How does a small helical protein grip a surface that mixes positive charges, negative charges and exposed backbone? Each polar group it covers gives up water and needs a partner in return. The target here is the medium/long-chain acyl-CoA thioesterase YigI, from Pseudomonadota. All structures and binding effects described come from computation rather than measurement.

Target sequence: MKLQPVNPNYKSLVRKSFAKQGLMGHIGAELITIRPGFSEIHLPYCNSVSQQHGLFHGGVTASILDTAGGYAGLSLFDADDGVLTVEFKVNLIAPAMGDDLIARGEVVKYGKSLTVTRGEAIVIKNGVKTPCAIMQQTLMRIVDQPDVTG

Starting minibinder, 93 residues: SKENEASLDALFKNLGDVFRRTMRAKNKIEAEGASDEARAVLKELEAKVAELRAKIVGVLDSTPEQVRRDIQAAEGFLARVRAVLAKLIALLQ

A model of the two together, with the target as the first chain:
């Protein structure tokens, strides 16, 4: 599918929005890649993002997947639009043991009001990649609300 | 400009790399221990990585007249952060 942004400054808009996320900053997540309809977030392991067995916490995995999908959608919106998650489902399909967690979000279909995304999380241990979560998400495009942009 | 956009993309990618390598070193220290010197360098490195992030994010607010200068400043600071990271890695050998 050929995805074209309507906002030529979508990268800056998305990166400014990501920088405002207190949670992403708190856990040490970095937005590495942003393209039209796609984003990729990396999270290095540290004890504060772990669960009781030393895995990446499932909630942390879910949060970076939600964020990656959201920015995949936002990259296609108008400059003054915001994005809010309506719902998302995450299946944790393998233990997230490793040094780095990668969340990829991509737009599946978008319309005037709703955008459907999917996501995949991959854990890396000693260079070996293991898919550890999948996501499906519905986003709402927010228009004409100055307090809800980005 | 396309050159400035590419430079900024590279800065964000390199920030991610430096942060990841810093966390890898931190995790090693927590698991295996380290000298007082290595622990001090780690603290300096963490502070500098946070400052680097702020500089790179700040470029997003640069005016067209200032953006190249701000990118170049961030690139210079990145080199300094990498030097501190290299020192830490050597101390952990």
């Amino acid at each position: 599918m050929k995805l074209q942004p309507v906002n030529p400054n979508y990268k800056s808009l998305v990166r400014k929005s990501f920088a405002k996320q207190g949670l992403m900053g708190h856990i040490g997540a970095e937005l590495i890649t942003i393209r039209p309809g796609f984003s990729e977030i990396h999270l290095p392991y540290c004890n504060s993002v772990s669960q009781q067995h030393g895995l990446f916490h499932g909630g942390v995995t879910a949060s970076i997947l939600d964020t990656a999908g959201g920015y995949a959608g936002l990259s296609l919106f108008d400059a003054d639009d915001g994005v809010l998650t309506v719902e998302f489902k995450v299946n944790l399909i393998a233990p997230a043991m490793g040094d780095d967690l990668i969340a990829r979000g991509e737009v599946v279909k978008y319309g005037k009001s709703l955008t459907v995304t999917r996501g995949e999380a991959i854990v890396i241990k000693n260079g070996v990649k293991t898919p550890c979560a999948i996501m499906q998400q519905t986003l709402m495009r927010i228009v004409d609300q100055p307090d809800v942009t980005g | 400009s396309k050159e400035n956009e590419a430079s900024l993309d590279a800065l964000f990618k390199n920030l991610g790399d430096v942060f990841r390598r810093t966390m890898r070193a931190k995790n090693k220290i927590e698991a295996e221990g380290a000298s007082d010197e290595a622990r001090a360098v780690l603290k300096e490195l963490e502070a500098k990585v946070a400052e680097l992030r702020a500089k790179i994010v700040g470029v997003l607010d640069s005016t067209p007249e200032q953006v190249r200068r701000d990118i170049q400043a961030a690139e210079g600071f990145l080199a300094r952060v990498r030097a501190v990271l290299a020192k830490l890695i050597a101390l952990l050998q």

The site includes a target helix bearing K11, R15 and K16, strands bearing E30, P44, D99 and D100, and loops bearing G28 and Y45. The binder meets it with its first two helices. Every trial makes swaps in the parent, the best binder so far.

## Trial 1: F12D and L15R

On the binder's first helix, F12 rests against target R15, and L15 against target E30. Are F12D and L15R together predicted to improve on the parent?

No, they are a large step backward, with no reliable placement on the target. Complementary charges may be a poor substitute for nonpolar packing here, though neither swap is isolated.

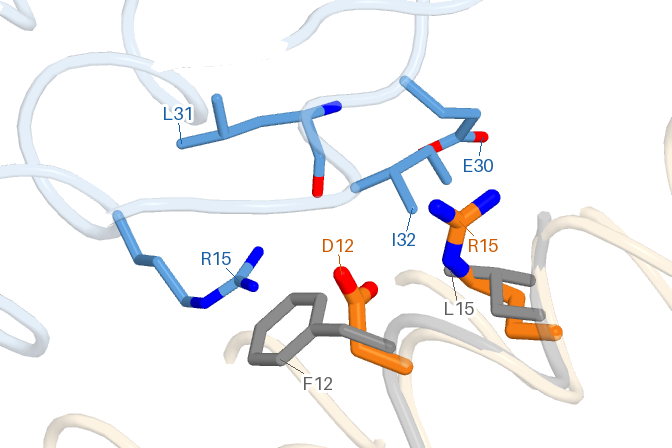
F12D and L15R laid onto the parent's pose near target R15, E30, L31 and I32, with old side chains gray, new ones orange and target residues blue. These views use one predicted model apiece and draw its polar contacts as dashes; some don't hold up in repeat predictions, and the text doesn't count them.

## Trial 2: L60H

Binder L60, on the second helix, lies against target R15 and K16 and makes a backbone hydrogen bond to K16. Does L60H compromise predicted binding?

Yes, severely, and the binder's position becomes uncertain. A rigid, polar ring probably fits the hydrocarbon stems of those side chains less well than leucine.

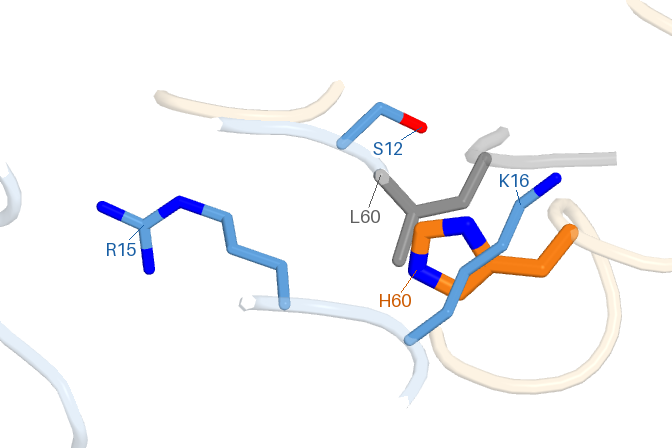
L60H beside target S12, R15 and K16.

## Trial 3: R20V and N27A

On the first helix, binder R20 touches target D100, while N27 hydrogen-bonds to the backbone of target Y45. True or false: R20V with N27A would favor binding in the prediction.

False; the pair strongly disfavors it, and no convincing complex emerges. Neither new side chain can hydrogen-bond, so either could leave a polar target group unpartnered.

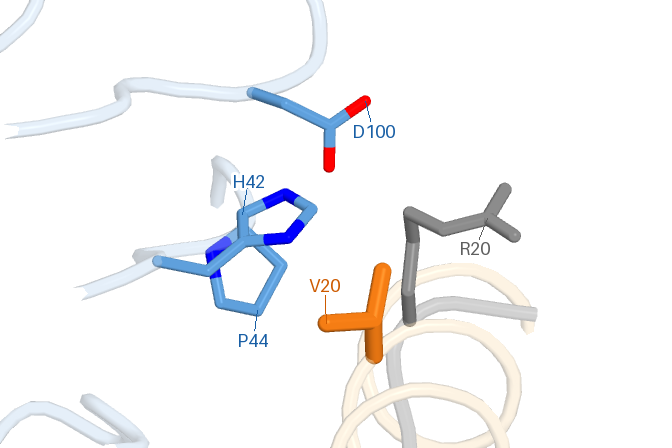
R20V near target H42, P44 and D100.

## Trial 4: F19N and R53L

Binder F19 covers target G28 and P44, and R53, on the second helix, forms a salt bridge with target E30. Do F19N and R53L cost us any predicted binding?

Yes, a great deal. N19 lies against E30, and L53 has no lasting partner. Binder R20 now reaches target P44, and L60 target S12. The lost salt bridge is a suspect, but this pair cannot settle the blame.

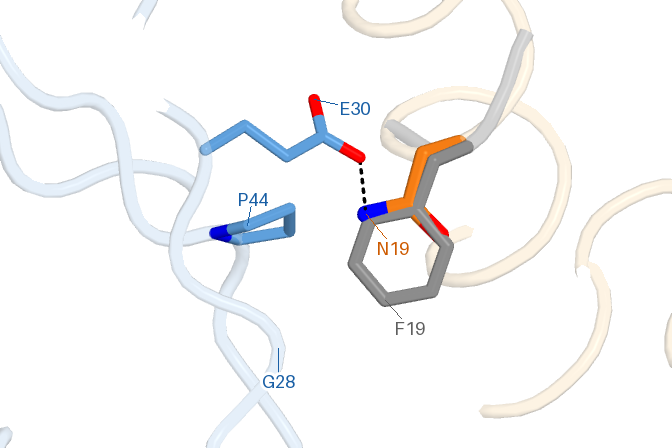
F19N near target G28, E30 and P44.

## Trial 5: R20L

R20L alone replaces the binder arginine that touches target D100. Going by the prediction, would you keep it or drop it?

Drop it; binding suffers greatly, and no dependable pose is found. Leucine probably crowds the carboxylate while offering it no hydrogen bond.

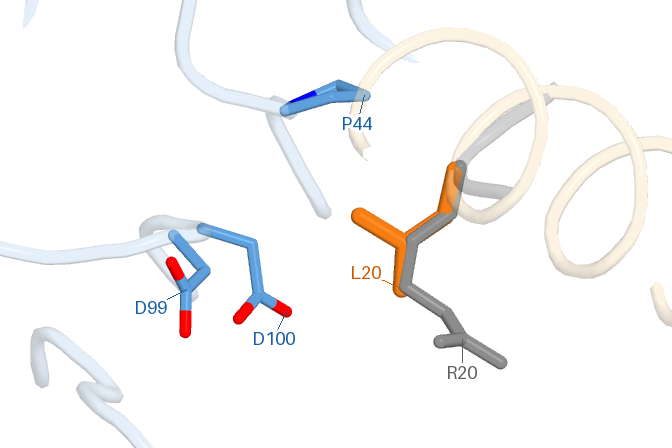
R20L near target P44, D99 and D100.

## Trial 6: F12A and R20N

F12A removes the binder ring beside target R15, and R20N shortens the side chain beside target D100. Is this a stronger or a weaker predicted binder than the parent?

A much weaker one, without a trustworthy pose. Lost ring packing, an ill-fitting asparagine or both could be responsible.

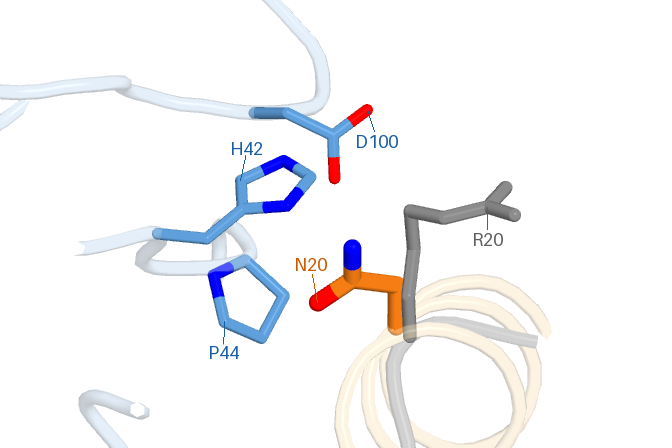
R20N near target H42, P44 and D100.

## Trial 7: E5A

Binder E5, early in the first helix, only grazes target K11. Is E5A a predicted improvement?

No, it is a step backward. A5 makes no lasting contact, and binder L15 loses touch with target E30. Even a loosely paired acid may help position the helix.

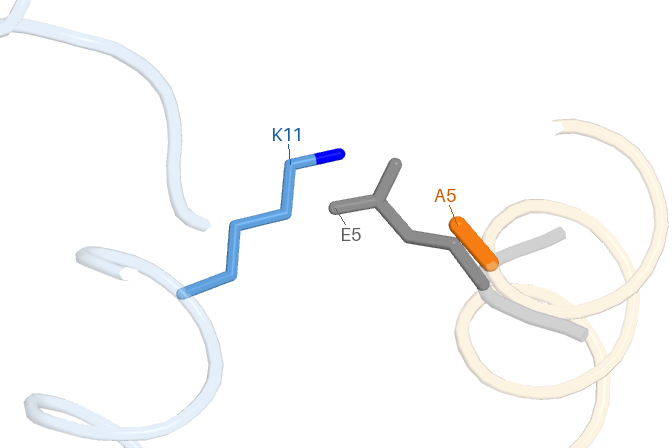
E5A near target K11.

## Trial 8: R53A

R53A takes away the binder arginine that bridges to target E30. Does it compromise modelled binding?

Yes, badly, and the binder no longer docks convincingly. With this swap isolated, the salt bridge looks like an anchor, which would also fit trial 4.

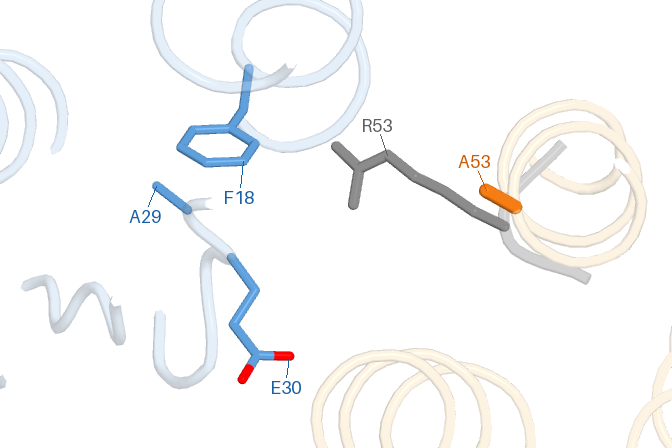
R53A near target F18, A29 and E30.

## Trial 9: L60I

L60I puts an isomer in place of the binder leucine lying against target R15 and K16. True or false: this should favor computed binding.

False; it heavily disfavors binding and leaves the pose unresolved. Isoleucine branches nearer the backbone, so shape seems to matter beyond hydrophobicity.

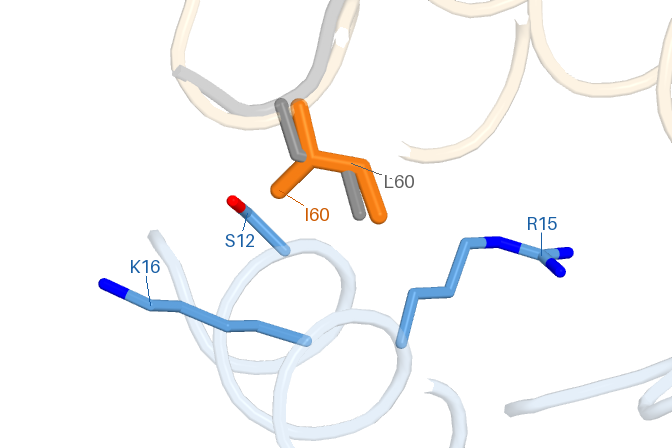
L60I beside target S12, R15 and K16.

## Trial 10: R20S

R20S sets a small hydroxyl group where the binder's arginine touches target D100. Does it cost any predicted binding?

No, it gains binding, and this variant becomes the parent. S20 hydrogen-bonds to D100, although binder V57 parts from target A19. The spot seems to suit a compact donor: valine and leucine offer no donor, and asparagine has a different reach.

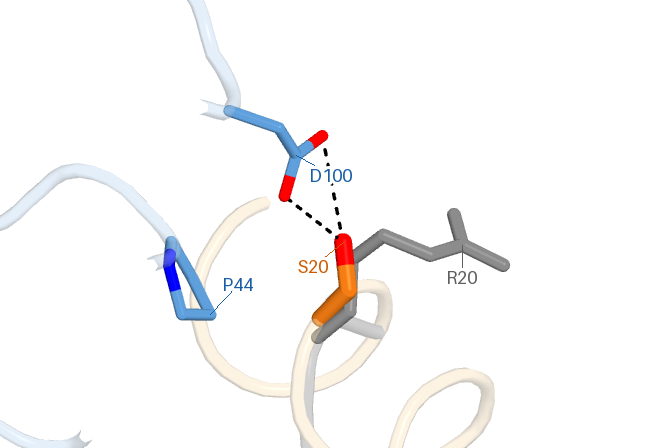
R20S near target P44 and D100.

## Trial 11: F19N

With S20 and R53 in place, F19N replaces the binder ring covering target G28 and P44. Would the prediction have you keep it or drop it?

Keep it; binding improves, giving a new parent. N19 hydrogen-bonds to the G28 backbone and lies against target E30, while binder M23 gains contact with target C46. The amide probably satisfies backbone that phenylalanine could only cover. This points further to R53L as the trouble in trial 4, although the parents differ.

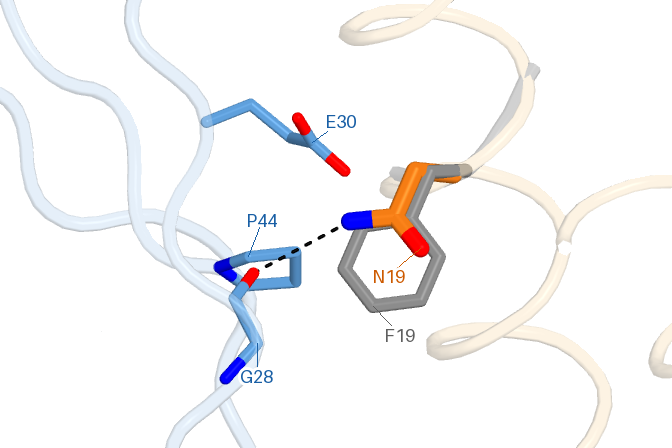
F19N near target G28, E30 and P44.

## Trial 12: N19G and S20P

Binder N19 engages target G28 and E30, while S20 touches target P44 and hydrogen-bonds to D100. Do N19G and S20P make a stronger or a weaker predicted binder?

A far weaker one. G19 has no steady partner, and P20 retains only P44. Binder E5, K13 and R24 also lose contacts with target K11, I32 and D99, respectively. Both swaps remove hydrogen bonds, and both may unsettle the helix.

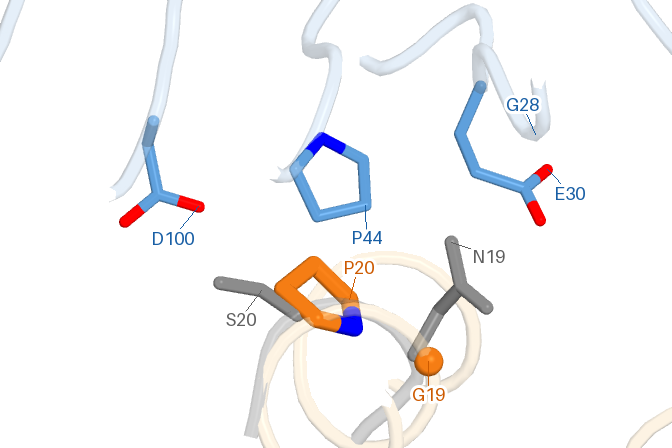
N19G and S20P near target G28, E30, P44 and D100.

## Trial 13: E5D and L60K

In this parent, binder E5 forms a salt bridge with target K11, and L60 nestles against target S12, R15 and K16. Are E5D and L60K expected to improve binding?

No, they set it back. D5 only brushes K11, and K60 finds no stable contact. Binder D61 trades its salt bridge with K16 for a hydrogen bond to S12. Shorter reach at position 5 and charge repulsion at 60 could each contribute.

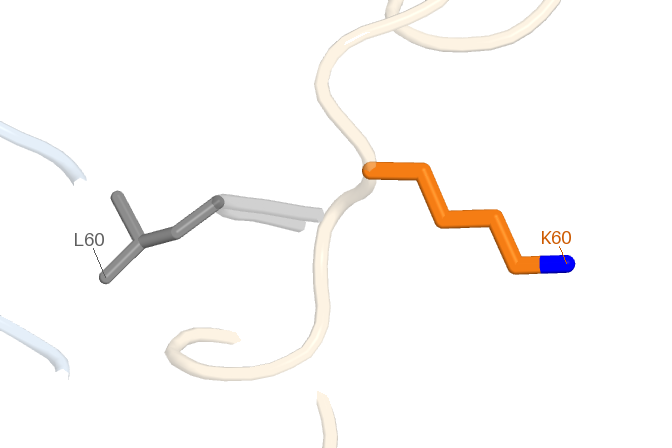
L60K, with the parent laid onto the new pose and no target residue close enough to draw.

## Trial 14: R24G

Binder R24, on the first helix, forms a salt bridge with target D99 and a hydrogen bond with target N126. Does R24G compromise predicted binding?

No, it roughly matches the parent, which stays in place. G24 makes neither interaction, so the contacts do not explain the tie. Perhaps water serves those groups about as well.

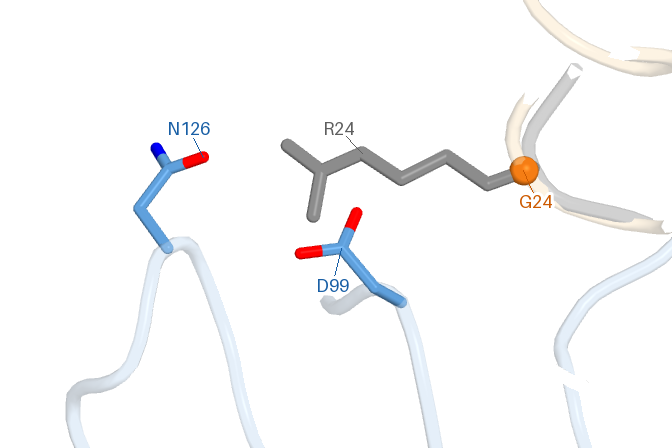
R24G near target D99 and N126.

## Trial 15: N19K and M23Q

Binder N19 bonds to the target G28 backbone and touches E30, while M23, a turn along the helix, lies against target P44 and C46. True or false: N19K with M23Q is expected to favor binding.

True, and both swaps are carried forward. K19 keeps asparagine's contacts and adds a salt bridge with E30, while Q23 keeps methionine's. Binder L60 also regains its backbone hydrogen bond to target K16. The added charge pair is a plausible reason, but neither swap is tested alone.

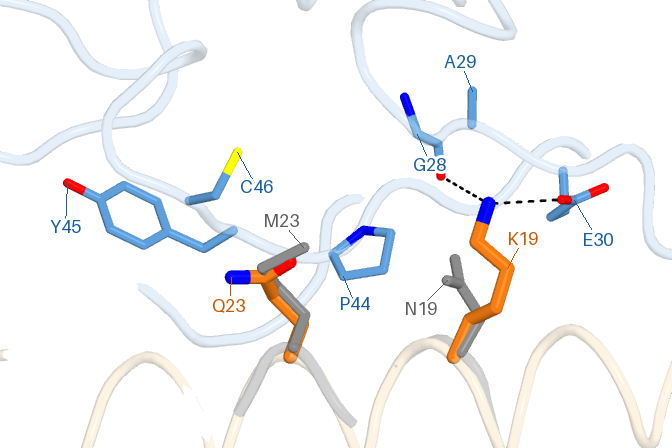
N19K and M23Q near target G28, E30, P44 and C46.

## Trial 16: F12Q and L60D

Binder F12 leans on target R15, and L60 on target R15 and K16. Do F12Q and L60D cost us any modelled binding?

Yes, binding is lost, so the parent stays. Q12 merely skims target R15, L31 and I32. D60 keeps leucine's contacts, touches target S12 and forms a salt bridge with R15. Binder V57 regains target A19, while E5 loses target K11. The new bridge may not repay the loss of nonpolar surface, though the two swaps cannot be separated.

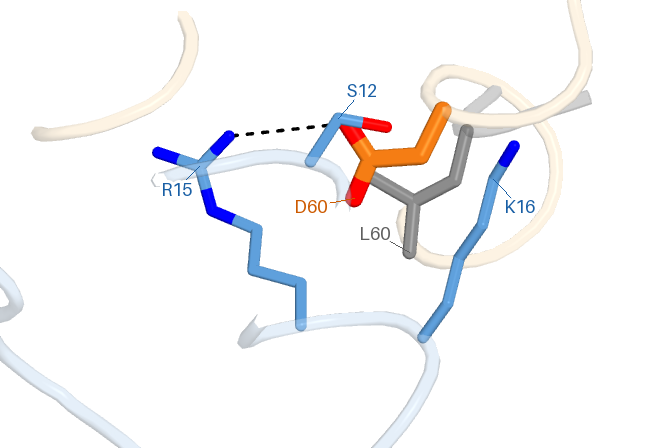
L60D beside target S12, R15 and K16.

## What this target wants

The best design comes from trial 15. It carries F19K, R20S and M23Q relative to the start, and is predicted to bind far better, with a confidently modelled interface.

Final sequence: SKENEASLDALFKNLGDVKSRTQRAKNKIEAEGASDEARAVLKELEAKVAELRAKIVGVLDSTPEQVRRDIQAAEGFLARVRAVLAKLIALLQ

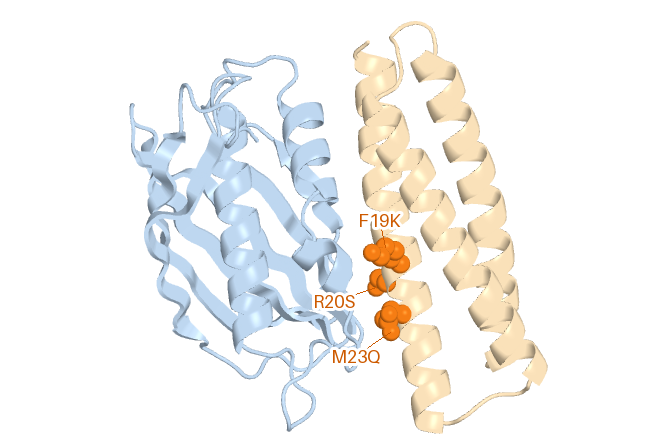
The final complex, with the target pale blue, the binder pale orange and side chains that differ from the start as orange spheres.

The predictions favor serine at binder position 20 for target D100, arginine at 53 for target E30, and a hydrogen-bond donor at 19 for the target G28 backbone. The best design uses lysine at 19, which also pairs with E30, together with Q23 against target P44 and C46.

Along the target's basic helix, they favor leucine at binder position 60 and glutamate at 5. Binder F12, L15 and N27 seem worth keeping, though each is changed only in a pair. Binder D9 and D61 pair with target K11 and K16 but are never swapped, while R24 appears dispensable.

The predictions argue against leucine at 20, removing the charge at 53, histidine or isoleucine at 60, and glycine with proline at 19 and 20. They also caution against trading the nonpolar residues at 12, 15 and 60 for charges simply because an opposite charge lies nearby.